A glutamate set among tryptophans and leucines gave this site its character: a charged group on an otherwise oily stretch of strands. It belonged to the target, a DUF1850 domain-containing protein from Alphaproteobacteria, and the binder was an antibody Fv.

Target sequence: MNVCLLAGVLYTLSWTHSVEKVTWEEDWRVSKGRLVLVEARIQGSGAGMEPGEDAVLKNGFWRWRPKIPPLDRLILTQSYYATDYRLCWLGECHAMSDLAPDAPTVELTACP

Starting Fv: VH: QVQLQQPGAELVKPGASVKLSCKASGYTYPNSYIHWVKQRPGHGLEWIGEIWSLSGYTNYNEKIQKKATLTADKSSSTAFMQLSSLTSEDSAVYYCARWYEGIDVYVWGAGTTVTVSS VL: DILLTQSPAILSVSPGERVSFSCRASQSVRILLHWYQQRTNGSPRLLIKYASLSESGIPSRFSGSGSGTDFTLSINSVESEDIANYYCQQIYKRPLTFGSGTKLEIK

In silico complex, binder last:
Amino acid sequence: MNVCLLAGVLYTLSWTHSVEKVTWEEDWRVSKGRLVLVEARIQGSGAGMEPGEDAVLKNGFWRWRPKIPPLDRLILTQSYYATDYRLCWLGECHAMSDLAPDAPTVELTACP
Amino acid sequence: QVQLQQPGAELVKPGASVKLSCKASGYTYPNSYIHWVKQRPGHGLEWIGEIWSLSGYTNYNEKIQKKATLTADKSSSTAFMQLSSLTSEDSAVYYCARWYEGIDVYVWGAGTTVTVSS
Amino acid sequence: DILLTQSPAILSVSPGERVSFSCRASQSVRILLHWYQQRTNGSPRLLIKYASLSESGIPSRFSGSGSGTDFTLSINSVESEDIANYYCQQIYKRPLTFGSGTKLEIK
């Protein structure tokens, strides 16, 4: 199942991480036909889960900017690693199961 | 791009221990799992276990004799596997593979050939 | 443990032929199955993930299909560089397991 992302829109991907059972969030946008990770966040109340030295704890989340290149696609698959992906944009949030019913895998790409 | 660096070969004596390394370069993305896979000469692939790089949480293959201890150093992006009480049956190529879960990127190392010999 | 059965152990085909590799799981793994190529003295190379999705940089002649217990990797026109062992791997349930492999030979 393919879902395309619009240029000029910020998308927040969130899920519960299988190991620590905390909320993980990522902000994505489209740039030059590819997906750019803008910011990553891990829910936390204090030290012990710092994702790196540049992370800042704010509003119950560790926040940082991961250094990865733009991606042509992002594949979300429900497994024992993650089962509750949600995608939010323009003030609305949607479970992946609502966006792609009965699809175990969702592929995110830039809209043409 | 992302690359995993593993030493090419290790020669060890029976009964000894060895610590294998797997260093990632290219990405600063802490949500990753490092898997270790054993391949004996003429055999298929056997999953040893995994470690989550951020916290060091591990899962091991319970159906094989525990020989491995997995650790990770997130500041250096390096995972380690220590193999203990080595016998000739531990002679194999040991691969690390890294899965960056939130971005679904897979990378395999070239493997370390461990030879256990008197 | 989830057993992955690959049969036959060896496939021998002529260049340009279509070939299919079979992987059968002892219980449903849904679509949580990967296919790997391993050339002699090489490391495993991920070809197909989640039963049917090609990894980046994989030639279009490779495709995967199936769900549940029965999975197929196909090469629609075999080339000499495709000589290798092919393994399936399930990631549905720990411990992660691989099939025993199928060796592809070119006549």
């Amino acid at each position: 199942m393919n879902v395309c992302l619009l240029a000029g829109v910020l998308y927040t991907l969130s899920w519960t991480h299988s190991v620590e059972k905390v909320t993980w969030e990522e902000d994505w946008r489209v740039s030059k036909g590819r997906l750019v990770l803008v910011e990553a966040r891990i829910q936390g109340s204090g030290a012990g889960m710092e994702p790196g030295e540049d992370a800042v704890l704010k509003n119950g989340f560790w926040r940082w900017r991961p250094k990865i290149p733009p991606l042509d696609r992002l594949i979300l698959t429900q497994s024992y690693y993650a089962t509750d992906y949600r995608l939010c944009w323009l003030g609305e949030c949607h479970a992946m199961s609502d966006l792609a019913p009965d699809a175990p895998t969702v592929e995110l790409t830039a809209c043409p | 791009q992302v690359q995993l660096q593993q030493p090419g070969a290790e020669l060890v004596k029976p009964g000894a221990s060895v610590k294998l390394s797997c260093k990632a370069s290219g990405y600063t993305y802490p949500n990753s799992y490092i898997h270790w896979v054993k391949q004996r000469p003429g055999h298929g692939l056997e999953w040893i276990g995994e470690i989550w790089s951020l916290s060091g949480y591990t899962n091991y293959n319970e159906k094989i004799q525990k020989k491995a201890t997995l650790t990770a150093d997130k500041s250096s992006s390096t995972a380690f596997m220590q193999l203990s009480s080595l016998t000739s049956e531990d002679s194999a190529v040991y691969y690390c593979a890294r899965w960056y879960e939130g971005i679904d990127v897979y990378v395999w190392g070239a493997g370390t050939t461990v030879t256990v010999s008197s | 443990d989830i057993l992955l059965t690959q049969s036959p152990a060896i496939l021998s085909v002529s260049p340009g032929e279509r070939v299919s590799f079979s992987c059968r799981a002892s219980q449903s793994v849904r679509i949580l199955l990967h296919w790997y190529q391993q050339r002699t003295n090489g490391s495993p190379r991920l070809l197909i993930k989640y039963a049917s999705l090609s990894e980046s940089g994989i030639p279009s002649r490779f495709s995967g299909s199936g769900s549940g217990t029965d999975f197929t990797l196909s090469i629609n026109s075999v080339e000499s560089e495709d000589i290798a062992n092919y393994y399936c791997q399930q990631i549905y349930k720990r411990p992660l397991t691989f099939g025993s492999g199928t060796k592809l030979e070119i006549k």

All structures and outcomes here were computed, and none was measured at the bench. HC and LC mark the binder's heavy and light chains, and residues without either label belong to the target. Numbering runs sequentially along each chain and follows no antibody scheme. Each variant was built on and compared with the template, the best design up to that point.

## Variant 1: HC 29 and 57

HC Tyr29→Arg replaced a ring that hydrogen-bonded to that glutamate, Glu26, and lay against Leu37 and Pro66, while HC Tyr57→Thr removed one resting on Val19. Predicted affinity was far lower, and the complex could not be modelled reliably. Arginine might seem a natural partner for Glu26, but it may have been a poor substitute in such hydrophobic surroundings.

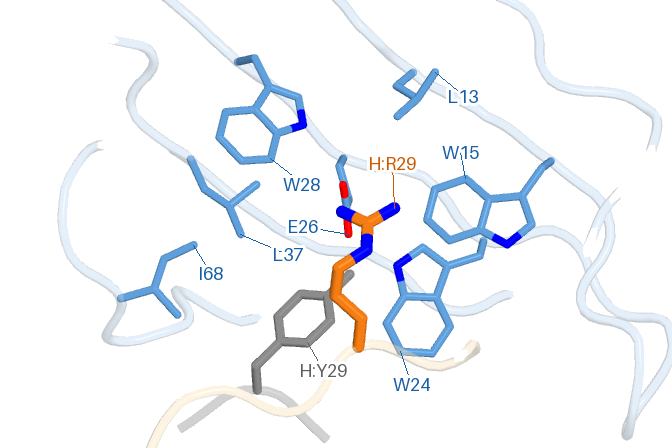
HC Tyr29→Arg laid onto the earlier pose near Trp24, Glu26 and Leu37, with the old side chain gray, the new one orange and target residues blue. The close-ups each come from a single predicted structure, whose polar contacts are dashed; only those that persist from model to model count as bonds in the text.

## Variant 2: LC 30, 50 and 93

LC Tyr50→Asp changed a residue covering Ile75 and Thr77. It came with LC Arg30→Lys, at the fringe of Gln78 and Pro104, and LC Lys93→Arg, at the fringe of Tyr80. The set was expected to hurt badly. No dependable pose emerged, though trading an aromatic ring for a carboxylate beside Ile75 seemed the likeliest cost.

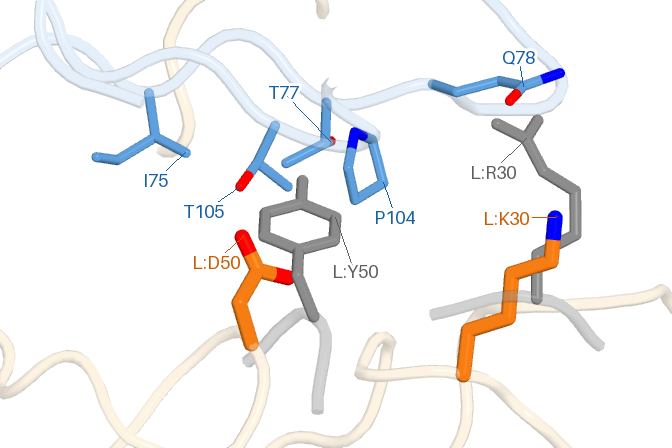
LC Tyr50→Asp and LC Arg30→Lys with Ile75, Thr77, Gln78 and Pro104.

## Variant 3: HC 54 and 57, LC 55

HC Leu54→Tyr and HC Tyr57→Val altered the contacts with Met49 and Val19, respectively, and LC Glu55→Gly removed a side chain that grazed Arg73. Predicted affinity fell steeply. With the binding geometry uncertain, no particular contact could be blamed.

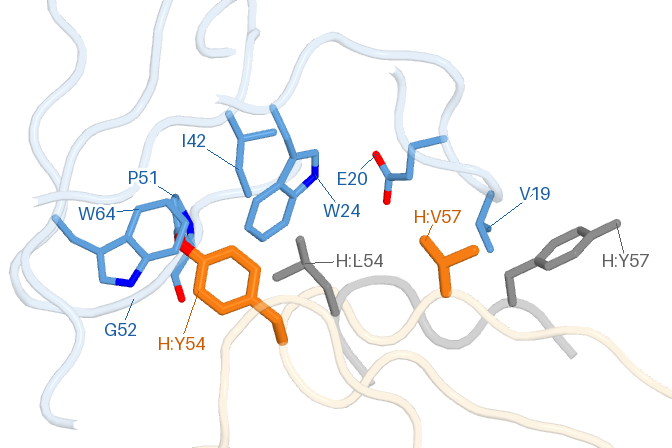
HC Leu54→Tyr and HC Tyr57→Val near Val19, Trp24 and Pro51.

## Variant 4: HC 31 and 52, LC 49

HC Asn31→Tyr and HC Trp52→His changed two hydrogen-bond partners of His17; the asparagine also touched Trp24, and the tryptophan Val19, Glu20 and Met49. LC Lys49→Gln removed a positive charge near Arg73. The result was a much lower predicted affinity and no trustworthy placement. Disruption around His17 may have outweighed any relief of repulsion.

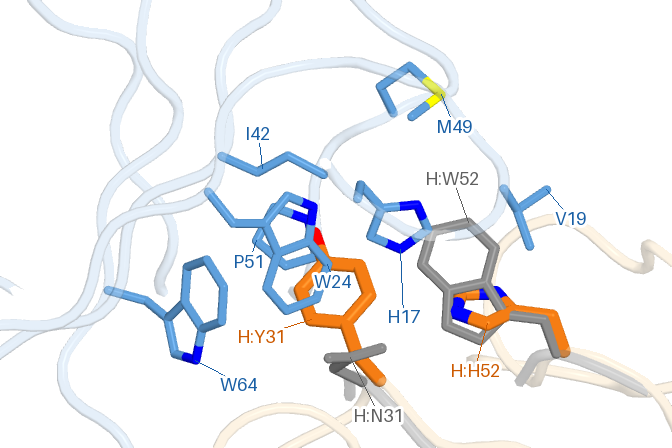
HC Trp52→His and HC Asn31→Tyr around His17, Val19 and Trp24.

## Variant 5: HC 54 and 103

HC Leu54→Pro, at the Met49 contact, was paired with HC Ile103→Tyr, where isoleucine nestled among Trp28, Ile68 and Leu71. Together they were expected to hurt severely, and the Fv found no convincing position. Tyrosine could have been too bulky and polar for that hollow, or proline could have strained CDR-H2.

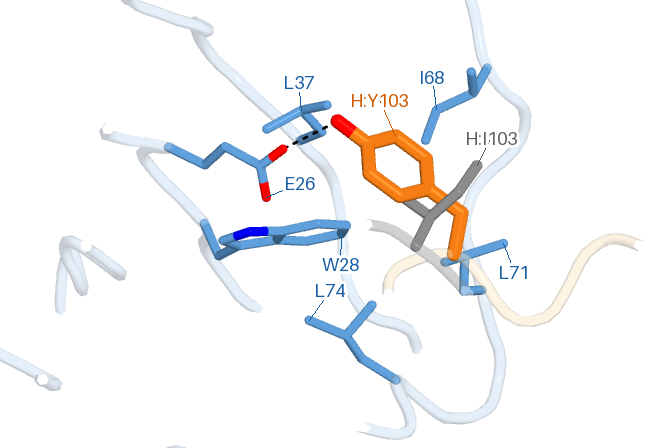
HC Ile103→Tyr among Trp28, Ile68 and Leu71.

## Variant 6: HC 101, LC 92

HC Glu101→Gln neutralized a residue hydrogen-bonded to Tyr85, and LC Tyr92→Glu replaced one that only brushed Tyr80. Predicted affinity was higher, and this became the template.

Both new side chains made only glancing contacts. Elsewhere, LC Arg30 gained a hydrogen bond to the Gln78 backbone and LC Tyr50 one to Thr77, while HC Tyr33 lost its packing against His17 and Val19. A neutral amide may have been cheaper to bury near Trp15 and Tyr81, but neither swap was tested alone.

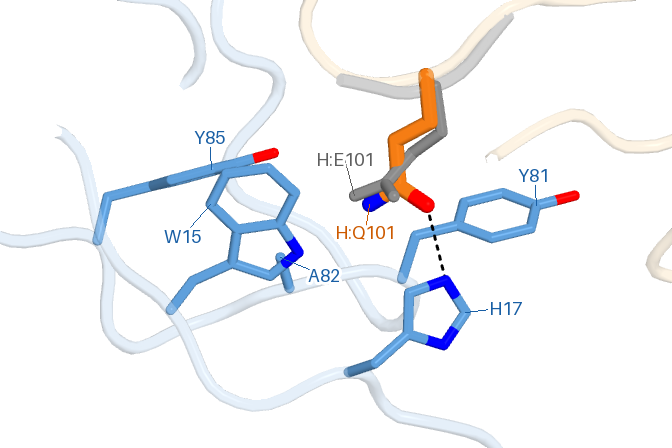
HC Glu101→Gln beside Trp15, Tyr81 and Tyr85.

## Variant 7: HC 54 and 101, LC 92

HC Gln101→Arg and LC Glu92→Leu changed those same lightly engaged positions, alongside HC Leu54→Ile, where the leucine now lay on Pro51. This combination was expected to hurt greatly. The pose was unresolved, but a long cation might have fitted poorly in the space by Trp15 and His17.

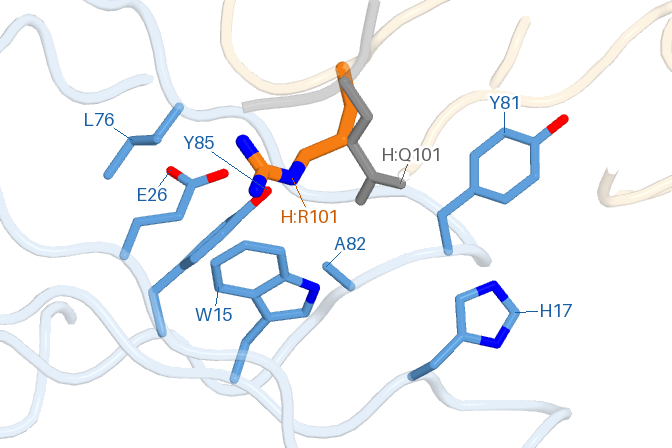
HC Gln101→Arg near Trp15, His17 and Tyr85.

## Variant 8: HC 29, 52 and 102

HC Tyr29→Trp enlarged the ring at Glu26, HC Trp52→Tyr shrank the one over His17, Val19 and Glu20, and HC Gly102→Thr added a side chain where glycine scarcely reached Leu74 and Leu76. The swaps were expected to help, and all three were carried forward.

HC Thr102 packed against Leu13, Trp15 and Leu76 and hydrogen-bonded to Glu26. HC Trp29 gave up its bond to Glu26 but reached Trp24 and Ala40, while HC Tyr52 kept the bond to His17. Filling the space beside the glycine was a plausible source of the gain, though it was not isolated.

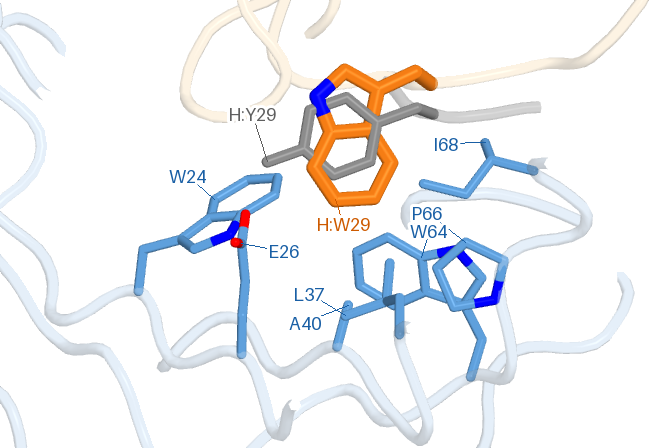
HC Tyr29→Trp against Trp24, Glu26, Leu37 and Pro66.

## Variant 9: HC 52 and 102

HC Tyr52→Phe took the hydroxyl from a partner of His17, and HC Thr102→Arg replaced the threonine among Leu13, Trp15, Glu26 and Leu76. Predicted affinity dropped far below the template's. The arginine formed a salt bridge with Glu26 but lost Leu13, and the phenylalanine left His17 and Val19 for Trp24. The ion pair apparently could not repay the lost fit.

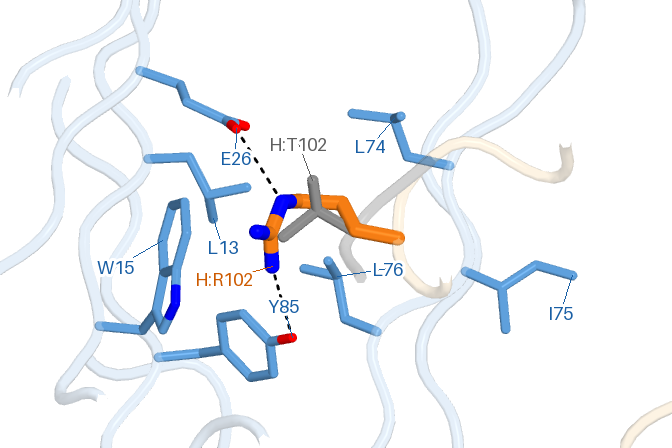
HC Thr102→Arg with Trp15, Glu26, Leu76 and Tyr85.

## Variant 10: HC 57 and 102

HC Tyr57→Phe trimmed the ring on Val19, while HC Thr102→Gly withdrew the side chain from the Leu13 and Trp15 pocket. The pair was expected to hurt considerably. Phenylalanine still covered Val19, whereas glycine hardly touched the target, which pointed to the emptied pocket as the probable cause.

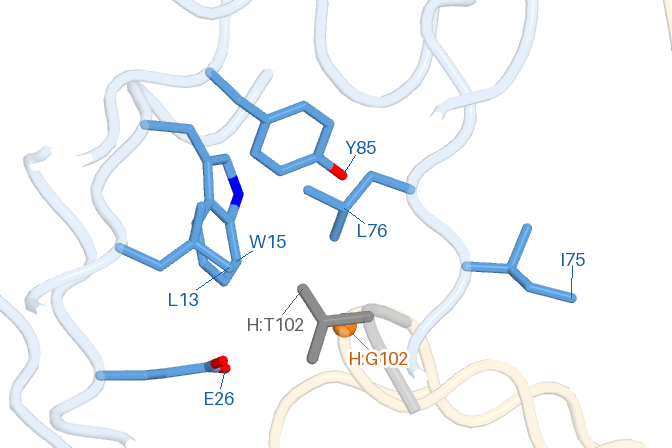
HC Thr102→Gly beside Leu13, Trp15, Glu26 and Leu76.

## Variant 11: HC 31, LC 53 and 94

HC Asn31→Pro changed a contact with His17 and Trp24, LC Leu53→Arg one with Ile75, and LC Arg94→Gln one with Tyr80 and Tyr81. Predicted affinity was much lower. Although LC Arg53 paired with Glu107, it also approached the like-charged Arg73. Proline lost the His17 hydrogen bond, glutamine lost Tyr81, and HC Trp29 came away from Glu26, Leu37 and Pro66, so the cost was probably shared.

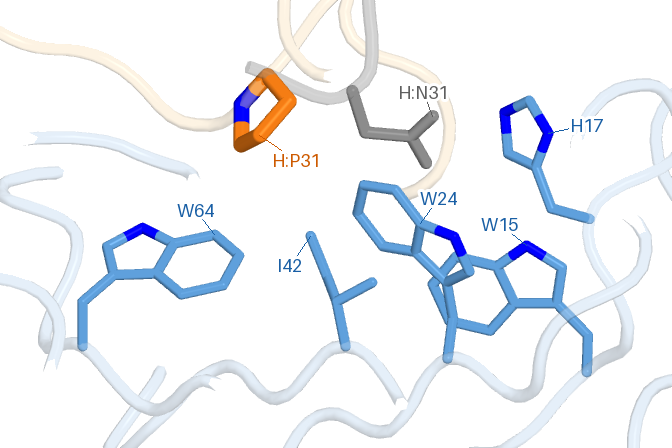
HC Asn31→Pro near His17, Trp24 and Trp64.

## Variant 12: HC 101 and 102

HC Gln101→Pro replaced a residue by now hydrogen-bonded to Tyr85, and HC Thr102→Lys replaced the pocket threonine beside Glu26. These swaps were expected to hurt. Lysine made a salt bridge to Glu26 and a backbone hydrogen bond with Ile75 but no longer packed against Leu13 or Trp15, and proline made no lasting contact. Again, charge pairing seemed a poor exchange for compact packing.

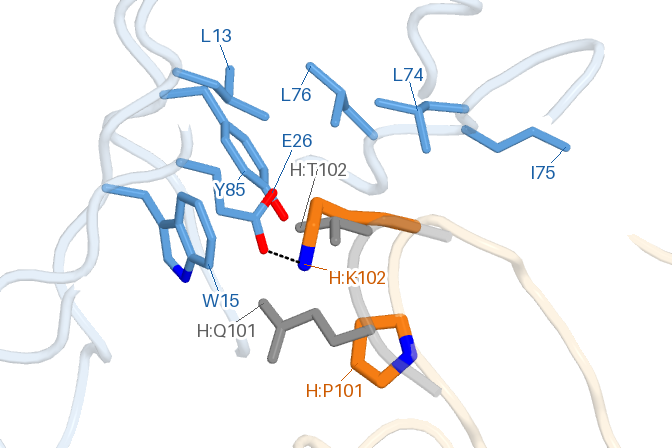
HC Thr102→Lys and HC Gln101→Pro with Glu26, Ile75 and Tyr85.

## Variant 13: HC 54, LC 32

HC Leu54→Lys and LC Leu32→Val altered leucines lying on Met49 and Thr77, respectively. A large fall in predicted affinity followed. Lysine kept Met49 and paired with Glu20, but HC Ser55 lost its own bond to Glu20, and valine only skimmed Thr77. The salt bridge may simply have displaced another polar contact while packing thinned.

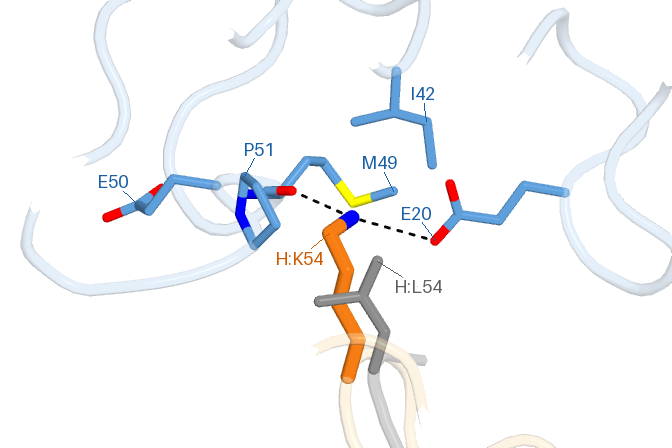
HC Leu54→Lys beside Glu20, Met49 and Pro51.

## Variant 14: HC 104, LC 32 and 54

HC Asp104→Glu lengthened the acid against Ile75, LC Leu32→Val again shortened the Thr77 contact, and LC Ser54→Tyr changed a residue whose backbone bonded to Arg73. The variant was expected to hurt markedly. The Ile75 and Arg73 contacts survived, while valine barely reached Thr77 and HC Thr102 lost Leu13. Such modest changes did not readily explain so large a drop.

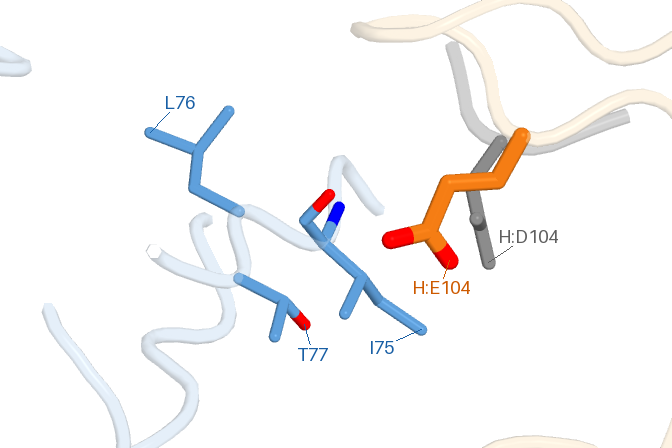
HC Asp104→Glu alongside Ile75, Leu76 and Thr77.

## Variant 15: HC 52, LC 49

HC Tyr52→Gly deleted the ring on His17 and Val19, and LC Lys49→Leu removed the charge near Arg73. Predicted affinity came out lower. Glycine held no steady contact and leucine made only faint ones, although HC Tyr33 settled onto His17. Losing the ring probably cost more than easing the repulsion returned.

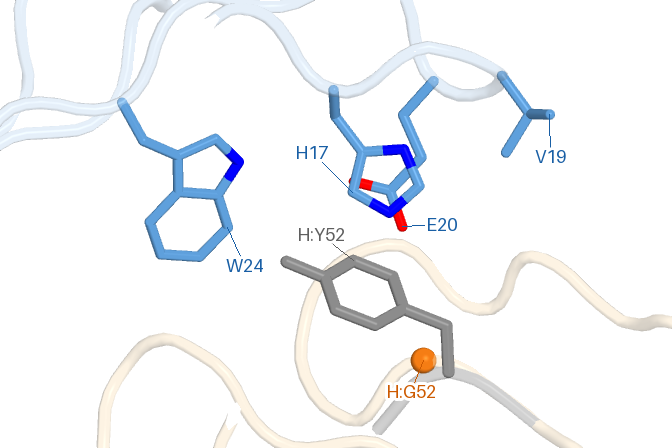
HC Tyr52→Gly near His17, Val19 and Glu20.

## Variant 16: HC 104, LC 54

HC Asp104→Tyr put a ring at the Ile75 contact, and LC Ser54→Asn changed the backbone partner of Arg73. Together they were expected to hurt a great deal. Tyrosine left Ile75 to hydrogen-bond with Tyr85, asparagine disengaged, and HC Thr102 lost Leu76. The added bulk may have shifted CDR-H3 in its seat.

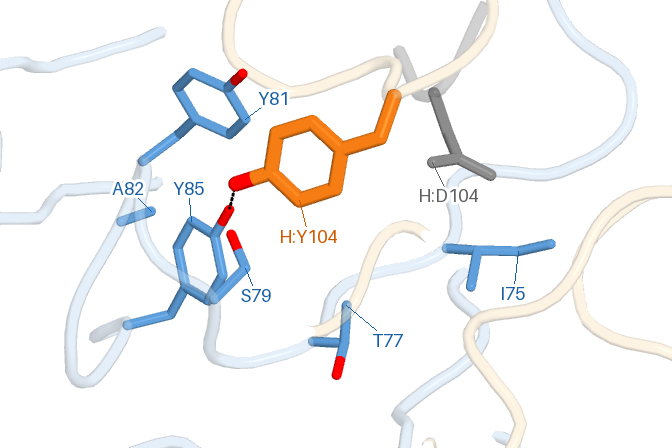
HC Asp104→Tyr with Ile75, Tyr81 and Tyr85.

## Variant 17: HC 29 and 34

HC Trp29→Tyr restored the original residue where tryptophan touched Trp24, Glu26, Leu37, Ala40 and Pro66, and HC Ile34→Thr changed one with no persistent target contact. Predicted affinity rose, making this the template.

The tyrosine regained its hydrogen bond to Glu26, and neighbouring HC Thr28 bonded to the Lys67 backbone. The smaller ring may have seated CDR-H1 better, although an indirect contribution from HC Thr34 could not be excluded.

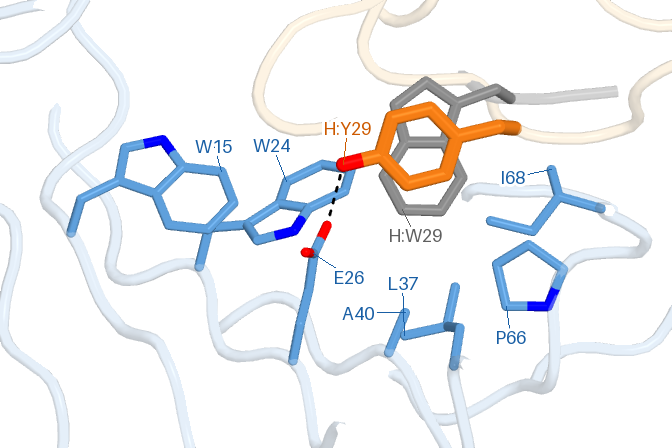
HC Trp29→Tyr against Glu26, Leu37 and Pro66.

## Variant 18: HC 57 and 104

HC Tyr57→Arg replaced the ring on Val19, and HC Asp104→Asn neutralized the residue on Ile75. Predicted affinity was sharply lower. Arginine kept Val19 and added a salt bridge to Glu20, but asparagine loosened from Ile75, and HC Thr102 lost Leu13, Trp15 and its backbone bond with Ile75. The aspartate may have helped hold CDR-H3 in shape.

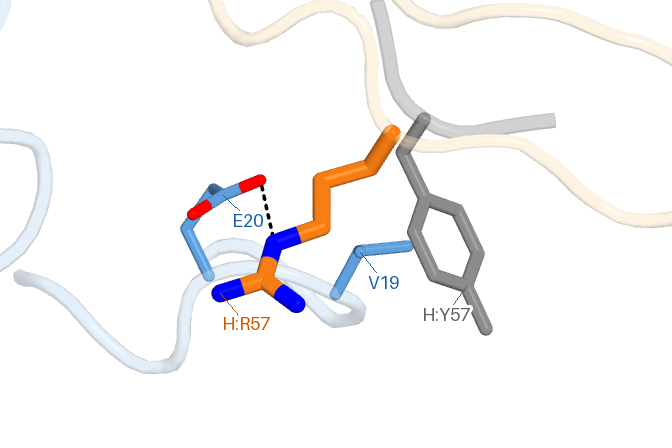
HC Tyr57→Arg beside Val19 and Glu20.

## The resulting design

Variant 17 was the best overall, with a predicted affinity far higher than the starting Fv's and a confidently modelled interface. It carried HC Ile34→Thr, HC Trp52→Tyr, HC Glu101→Gln, HC Gly102→Thr and LC Tyr92→Glu.

Final Fv: VH: QVQLQQPGAELVKPGASVKLSCKASGYTYPNSYTHWVKQRPGHGLEWIGEIYSLSGYTNYNEKIQKKATLTADKSSSTAFMQLSSLTSEDSAVYYCARWYQTIDVYVWGAGTTVTVSS VL: DILLTQSPAILSVSPGERVSFSCRASQSVRILLHWYQQRTNGSPRLLIKYASLSESGIPSRFSGSGSGTDFTLSINSVESEDIANYYCQQIEKRPLTFGSGTKLEIK

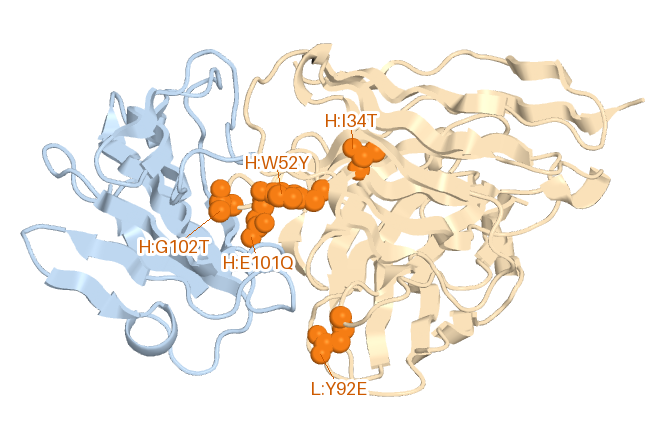
The final complex, with the target pale blue, the binder pale orange and side chains differing from the start as orange spheres.

The predictions favored a compact CDR-H3 fitted against the target's strands: neutral glutamine at HC 101 bonding to Tyr85, threonine at HC 102 against Leu13, Trp15 and Leu76, isoleucine at HC 103 among Trp28, Ile68 and Leu71, and aspartate at HC 104 beside Ile75. Around that core they favored tyrosines, which can both pack and hydrogen-bond, at HC 29 for Glu26, HC 52 for His17, and LC 50 for Ile75 and Thr77. HC Tyr57 covered Val19, HC Tyr33 and HC Trp99 held Tyr81, and leucines at HC 54 and LC 32 added packing.

Variants that emptied these contacts or enlarged HC 103 or HC 104 were disfavored. So was every variant that placed a new lysine or arginine by Glu26 or Glu20, even when the salt bridge formed. Because the swaps came in groups, each preference remained an inference, but the predictions consistently favored meeting those glutamates with neutral, well-packed side chains.